# Mutating a minibinder against a CheW-like domain

The starting design is a 63-residue minibinder that lays two helices against a CheW-like domain-containing protein from Nitrospirota.

Starting design: DRIRRRRLRVLRRILLVFFRQNRGKNLNYKGVYEILRKWAKKYIDPDITDEEFERLFREAARQ

Target: MDEDTRFLILSLDGDSYALPISRLQEITVPRDIHKDDGLSTLFEGAVEYRGRPIPVLNPKKVLNLAGKPGGVLLVVKGAKGPLGVLADEVREIIESNQKPAPVPAGVMDRGIRVFRGLIRHKGELILLLNEDGLVQ

The two are predicted to dock like this:
């Protein structure tokens, strides 16, 4: 059963977002990001991870947020292998046993791929990122 | 109310992402409006007025 109850809370441009802990492989500092002409402009480039290059995504570009790329590198499991995701801060780890509320996926055959749902935590709503949807 | 303002900011983000991901496509705005309005009342803010939602929707669609 793949039911996530633990989430990493990160920040982008002052707002909180969530990722499942089960998808998180490493939290580190982005160093030596190399340009890669084969990657779309959503990526800052690639970094070495365990002897192999992995793409580094800037979620601010996906979400149309302002500011510099984040200074925290989150290595997550992606559908096509490890993916680097830049965040401004890591804020906390939360546990939530409530089923995330849905986002409008497939509204009239059109939808939102970058979010998996909404987590309710202490009266607030936190957008749960879809790491596989950020690159598509 | 700070919590409510944050919930509406989340709604604004969702609407902006929806329209950006569907930029350049023909959208049935009337149909999309009603689906998203009902969804927002159910999951974001049950007290949202039609005026508040319409303003956020139009703002996002204008991008």
């Amino acid at each position: 059963m793949d039911e996530d109850t633990r989430f990493l809370i990160l920040s982008l441009d002052g707002d909180s977002y969530a990722l499942p802990i089960s998808r998180l492989q490493e939290i580190t500092v982005p160093r030596d990001i190399h340009k890669d002409d084969g990657l779309s402009t959503l990526f800052e480039g690639a970094v070495e991870y365990r002897g192999r290059p992995i793409p580094v995504l800037n979620p601010k570009k996906v979400l149309n947020l302002a500011g510099k790329p984040g200074g925290v590198l989150l290595v997550v499991k992606g559908a096509k292998g490890p993916l680097g995701v830049l965040a401004d801060e890591v804020r906390e780890i939360i546990e939530s046993n409530q089923k995330p509320a849905p986002v409008p996926a497939g509204v009239m055959d059109r939808g939102i791929r970058v979010f998996r749902g909404l987590i309710r935590h202490k009266g607030e709503l936190i957008l749960l990122l879809n790491e596989d949807g950020l690159v598509q | 109310d700070r919590i409510r303002r944050r919930r509406l900011r989340v709604l604004r983000r969702i609407l902006l992402v929806f329209f950006r991901q569907n930029r350049g496509k023909n959208l049935n705005y009337k149909g999309v409006y009603e689906i998203l309005r009902k969804w927002a009342k159910k999951y974001i803010d049950p007290d949202i007025t039609d005026e508040e939602f319409e303003r956020l929707f139009r703002e996002a669609a204008r991008q």

On binder helix 1, Arg6 and Arg9 form salt bridges with target Glu124 and Asp15, while Val10, Ile14 and Val17 cover a hydrophobic patch around target Leu127 and Phe115. Helix 2 follows the target loop from Ala101 to Met108. All structures and rankings here come from prediction, with no experimental measurement of binding.

## Variant 1: Asn22Leu/Asn28Leu

Binder Asn22 rests against target Arg110, and Asn28, between the helices, against target Met108. With leucine at both, the variant ranks far worse than the start and is dropped. Neither leucine holds a contact, and binder Phe18 and Leu27 also leave target Arg110. The asparagines may help shape this end of the binder.

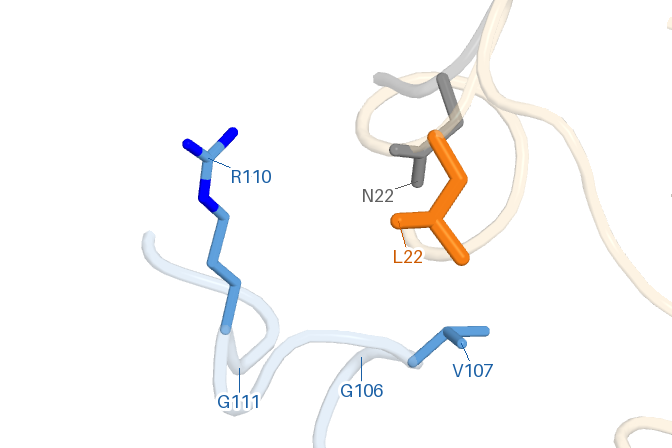
Asn22Leu near target Val107 and Arg110, with the old side chain gray, the new one orange and target residues blue. In every panel, a dashed line is a polar contact in that particular model; the discussion ignores those that don't recur across predictions.

## Variant 2: Ile35Lys/Leu36Phe

On helix 2, Ile35 lies against target Val107 and Met108, and Leu36 against target Pro104. The pair ranks higher and becomes the working design. Phe36 keeps the proline contact, while Lys35 only grazes target Pro104 and Gly106. A broader surface against proline may help, although the mutations' effects cannot be separated.

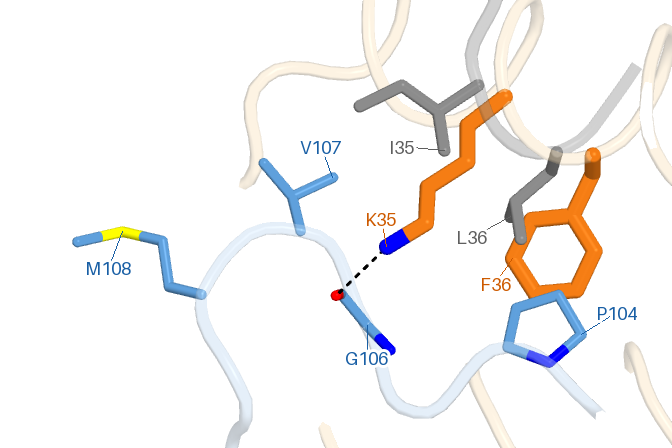
Ile35Lys/Leu36Phe beside target Pro104, Gly106, Val107 and Met108.

## Variant 3: Arg20Phe/Gln21Lys

Late in helix 1, Arg20 hydrogen-bonds to target Asn64 and Gln21 brushes target Val114. The ranking is essentially unchanged, so the working design stays. Phe20 leans on the same asparagine without the hydrogen bond, and Lys21 sits more fully against the valine. Added packing may offset the lost bond.

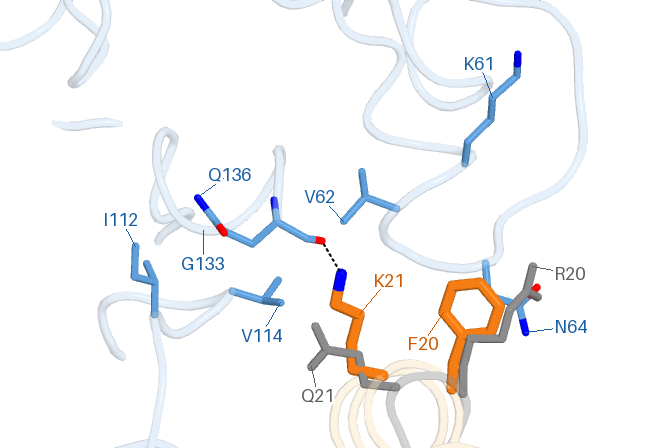
Arg20Phe/Gln21Lys near target Asn64 and Val114.

## Variant 4: Gly31Met/Phe36Val

In helix 2, Gly31 has no lasting partner, while Phe36 covers target Pro104. This variant ranks lower and is set aside. Met31 finds no partner either, and Val36 leaves the proline for a faint contact with target Val107. Valine is probably too short here.

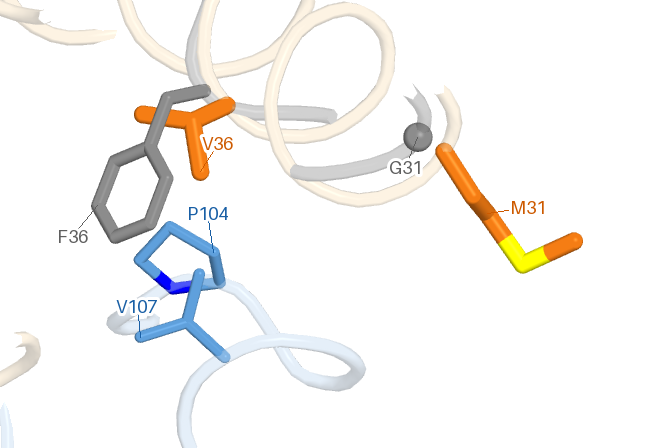
Gly31Met/Phe36Val with target Pro104 and Val107.

## Variant 5: Val17Ala/Lys35Asn

Binder Val17 nestles among target Leu63, Val114 and Phe115, and binder Lys35 skims target Pro104 and Gly106. The mutations rank worse and are not kept. Asn35 meets target Val107, but Ala17 retains only target Phe115. Removing valine's methyl branches likely leaves that hydrophobic patch underfilled.

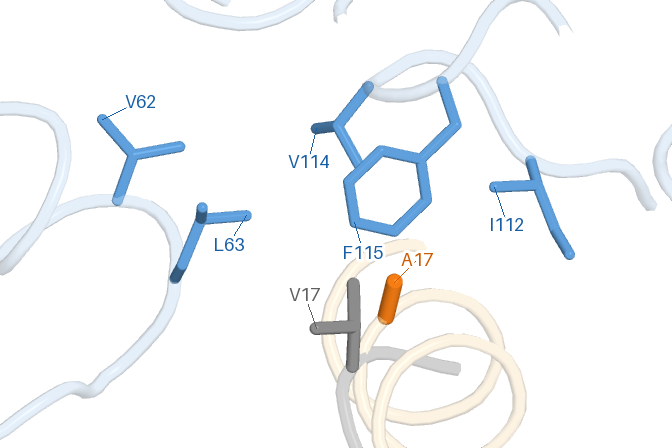
Val17Ala among target Leu63, Val114 and Phe115.

## Variant 6: Val10Trp/Lys35Tyr

Val10 on helix 1 sits against target Leu127, while Lys35 on helix 2 lightly meets target Pro104 and Gly106. The aromatic pair ranks far lower and is discarded. The binder can no longer be placed reliably, so there are no new contacts to read. One possibility is that tryptophan overcrowds the space valine occupies.

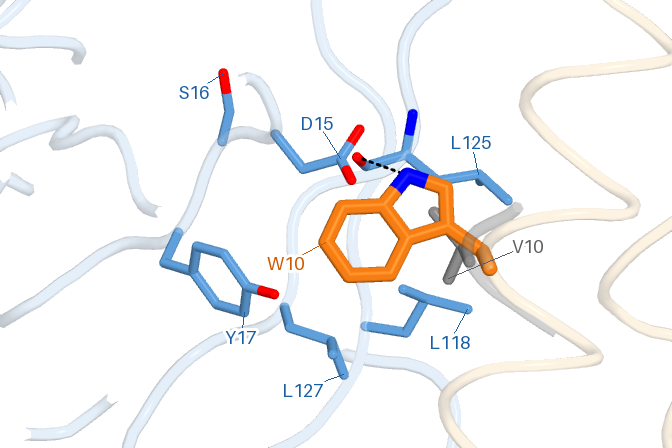
Val10Trp near target Tyr17, Leu125 and Leu127.

## Variant 7: Ile14Leu/Val32Thr/Ile44Phe

Binder Ile14 contacts target Val103 and Leu127. On helix 2, Val32 brushes target Val107, and Ile44 target Leu118 and Leu125. The result ranks far worse than the working design. Leu14 exchanges target Leu127 for Ile112, Thr32 disengages, and Phe44 rests on target Leu125. Binder Arg13 also leaves target Leu127, suggesting that helix 1 sits less well.

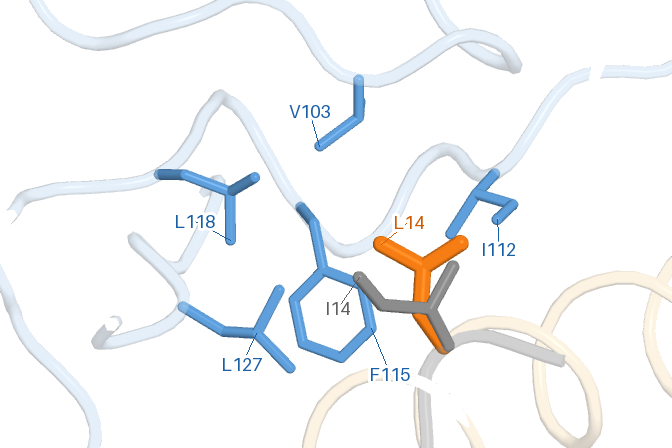
Ile14Leu among target Val103, Ile112 and Leu127.

## Variant 8: Ile14Val/Phe36Met

Binder Ile14 spans target Val103 and Leu127, and binder Phe36 lies over target Pro104. This combination ranks better and is carried forward. Val14 and Met36 keep the same partners, so the contacts do not explain the gain. A smaller branched residue and a flexible methionine may let the helices settle more easily.

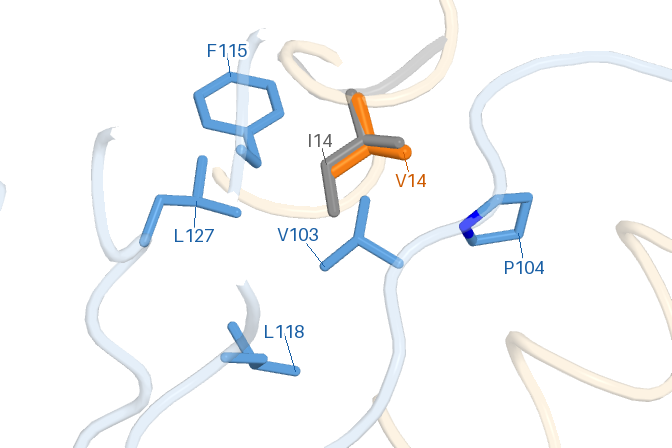
Ile14Val with target Val103, Phe115 and Leu127.

## Variant 9: Ile3Arg/Gln21Lys/Lys25Arg

Early in helix 1, Ile3 grazes target Gly123 and Glu124. Binder Gln21 touches target Val114 and hydrogen-bonds to the target Ile112 backbone, while Lys25 in the binder's loop meets target Met108. Ranking higher, the variant becomes the working design.

Arg3 lies against target Gly123 and forms a salt bridge with Glu124. Lys21 contacts target Met108 and Val114, and Arg25 only skims that methionine. The new charge pair is a plausible contributor, though no variant isolates it.

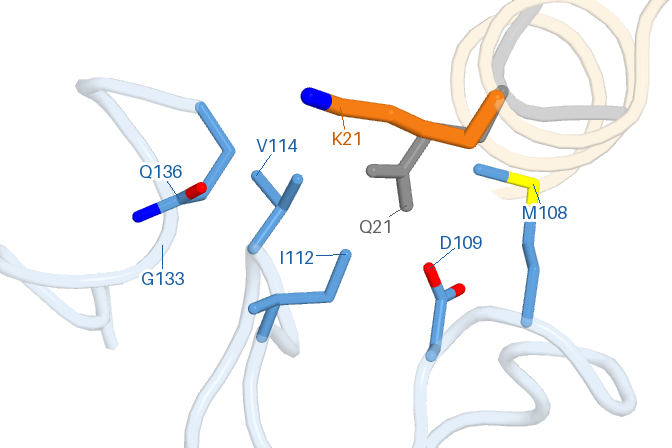
Gln21Lys near target Met108, Ile112 and Val114.

## Variant 10: Phe18Ser/Lys21Glu/Asn22Asp

In helix 1, Phe18 covers target Ala105 and Gly106, Lys21 meets target Met108 and Val114, and Asn22 hydrogen-bonds to the target Ala105 backbone. The set ranks lower and is left behind. Ser18 only brushes target Val107 and Met108, and neither acidic residue holds a contact. Lost packing probably matters, and aspartate lacks asparagine's hydrogen-bond donor.

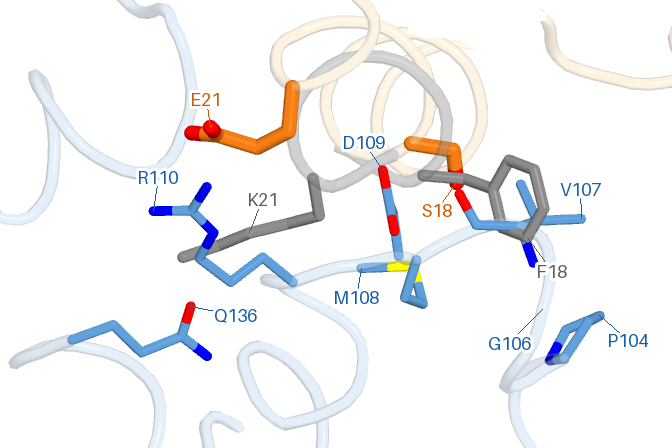
Phe18Ser/Lys21Glu beside target Gly106, Val107, Met108 and Asp109.

## Variant 11: Phe18Leu/Tyr43Phe

Binder Phe18 rests on target Ala105 and Gly106, and Tyr43 in helix 2 on target Ala101 and Pro102. The variant ranks about level with the working design and is not adopted. Both replacements keep those partners, suggesting that neither a ring at 18 nor a hydroxyl at 43 is essential.

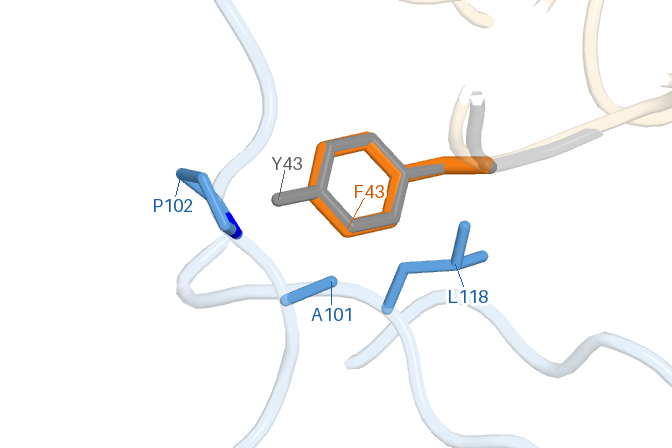
Tyr43Phe with target Ala101, Pro102 and Leu118.

## Variant 12: Arg7Phe/Val14Met

On helix 1, Arg7 lies along target Leu125, and Val14 meets target Val103 and Leu127. These mutations rank far worse and are dropped. Phe7 adds target Gly123 and Glu124, and Met14 adds target Pro104 and Phe115. However, binder Arg13 loses its packing against target Leu63 and its bond to the Asn64 backbone. The added bulk may push neighbouring contacts out of place.

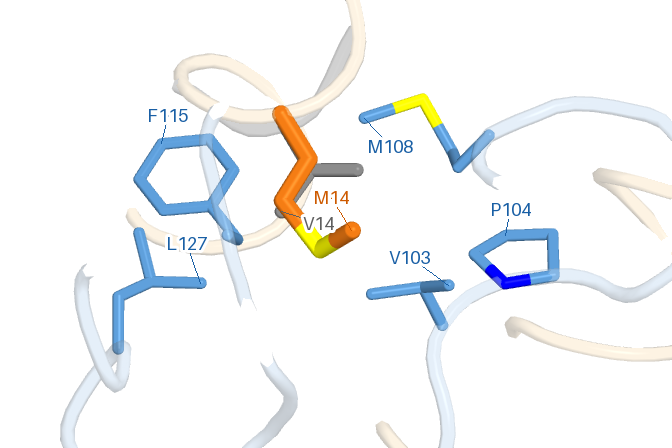
Val14Met among target Val103, Pro104, Phe115 and Leu127.

## Variant 13: Trp39Phe/Tyr43Trp

On helix 2, Trp39 hydrogen-bonds to the target Pro102 backbone and covers target Val103 and Pro104, while Tyr43 contacts target Ala101 and Pro102. The ranking hardly moves, and the working design stands. Phe39 loses the bond but keeps the packing and adds target Leu118, while Trp43 retains tyrosine's partners. Aromatic coverage seems to matter more than the particular ring.

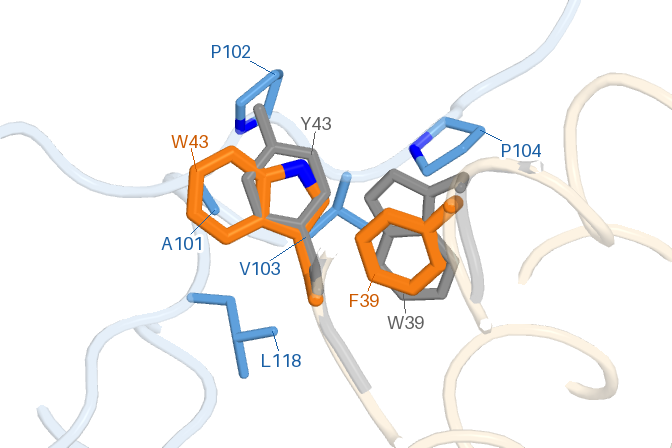
Trp39Phe/Tyr43Trp along target Ala101 to Pro104, with Leu118.

## Variant 14: Arg13Lys/Tyr43Phe/Ile44Leu

Binder Arg13 hydrogen-bonds to the backbone of target Leu63 and Asn64 and lies among target Leu63, Leu65 and Leu127. On helix 2, Tyr43 meets target Ala101 and Pro102, and Ile44 target Leu125. The trio ranks far lower and is not kept.

Lys13 gives up the backbone bonds for a salt bridge with target Asp15 and a hydrogen bond to target Tyr17. Phe43 keeps its packing, but Leu44 makes only light contact. Since Tyr43Phe is tolerated in variant 11, losing arginine's forked hydrogen-bonding group is a likelier cause, with Leu44 possibly contributing.

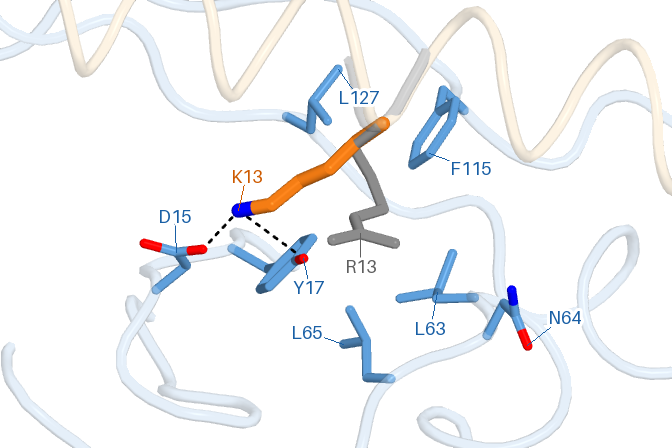
Arg13Lys near target Asp15, Tyr17, Leu63 and Asn64.

## Variant 15: Arg3Lys/Arg9Met

Binder Arg3 and Arg9 form salt bridges with target Glu124 and Asp15, respectively. Replacing both ranks worse, so the arginines stay. Lys3 scarcely reaches the glutamate, and Met9 has no lasting partner. The lost bridges probably account for the decline, and positive charge alone does not preserve the one at position 3.

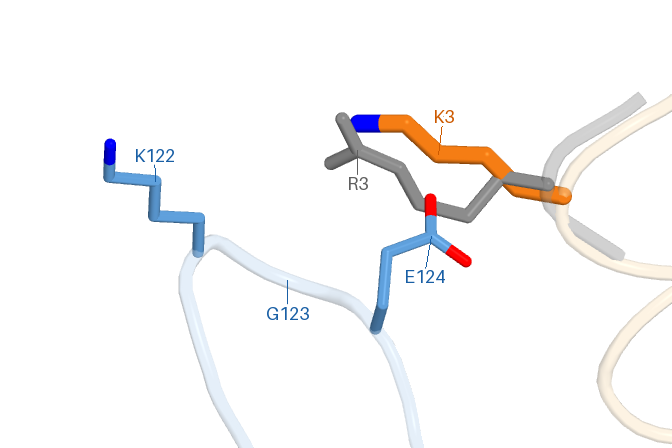
Arg3Lys beside target Lys122, Gly123 and Glu124.

## Variant 16: Arg3Asn/Arg13Phe/Lys21Ile

Along helix 1, Arg3 pairs with target Glu124, Arg13 bonds to the backbone of target Leu63 and Asn64, and Lys21 touches target Met108 and Val114. This variant ranks far below the working design. Asn3 only grazes target Gly123, and Ile21 keeps just target Val114. Phe13 sits among target Tyr17, Leu65, Phe115 and Leu127, but that packing apparently cannot make up for the lost polar interactions.

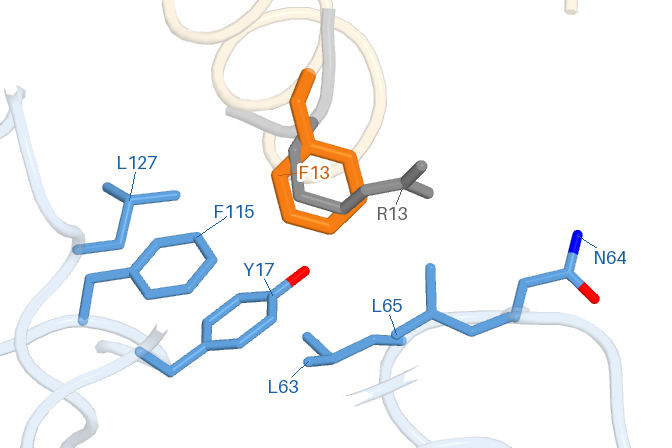
Arg13Phe among target Tyr17, Leu65, Phe115 and Leu127.

## Variant 17: Arg3Lys/Phe18Tyr/Ile44Leu

Binder Arg3 bridges to target Glu124, Phe18 covers target Ala105 and Gly106, and Ile44 rests on target Leu125. The combination ranks lower and is set aside. Tyr18 and Leu44 keep those partners, but Lys3 loses the bridge. Binder Arg6 switches from target Glu124 to Asp15, and binder Asn22 loses its bond to target Ala105. Leaving the glutamate unpaired may be part of the cost.

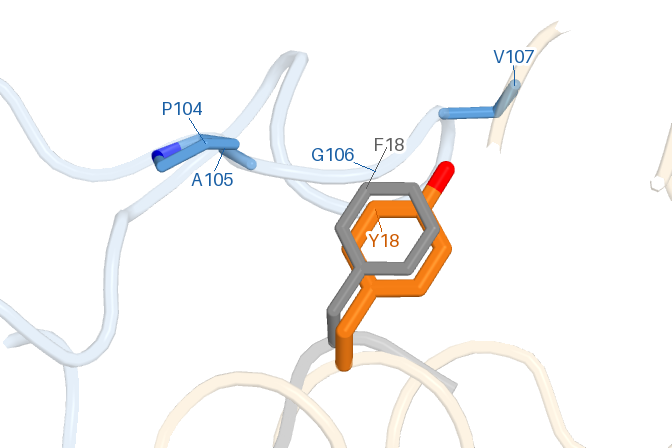
Phe18Tyr beside target Pro104, Ala105, Gly106 and Val107.

## The final design

Variant 9 is the overall best, ranking far better than the start with a confidently predicted interface. It carries Ile3Arg/Ile14Val/Gln21Lys/Lys25Arg/Ile35Lys/Leu36Met.

Final design: DRRRRRRLRVLRRVLLVFFRKNRGRNLNYKGVYEKMRKWAKKYIDPDITDEEFERLFREAARQ

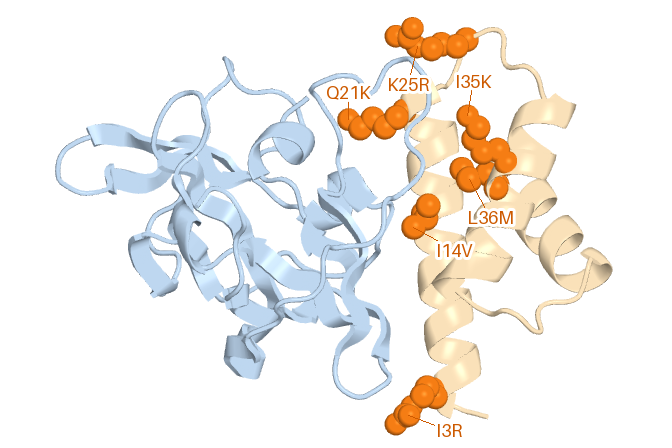
The whole final complex, with the target pale blue, the binder pale orange and side chains that differ from the start as orange spheres.

## What this target wants from a binder

Every variant combines mutations, so preferences at single positions are inferences.

At the centre of helix 1, the predictions favor compact, branched hydrophobic residues: valines at 10, 14 and 17, over target Leu127, Val103 and Phe115. Variants with Trp10, Leu14 or Met14 rank far lower, and the one with Ala17 ranks lower.

Around that core, they favor specific polar contacts. Binder Arg13 bonds to the backbone of target Leu63 and Asn64, and both variants replacing it rank far worse. Arginines at binder positions 3, 6 and 9 pair with target Glu124 and Asp15, and binder Asn22 bonds to the target Ala105 backbone.

Along the target's Ala101 to Met108 loop, the predictions favor nonpolar coverage from the binder: phenylalanine or leucine at 18, methionine or phenylalanine at 36, and aromatic rings at 39 and 43. Binder Ile44 adds contact with target Leu125, and no variant replacing it ranks as well.

For better predicted binding, avoid crowding the helix 1 core, cutting positions 18 and 36 down to small side chains, placing acids at 21 and 22, or trading the polar contacts of Arg3, Arg9 and Arg13 for extra hydrophobic surface.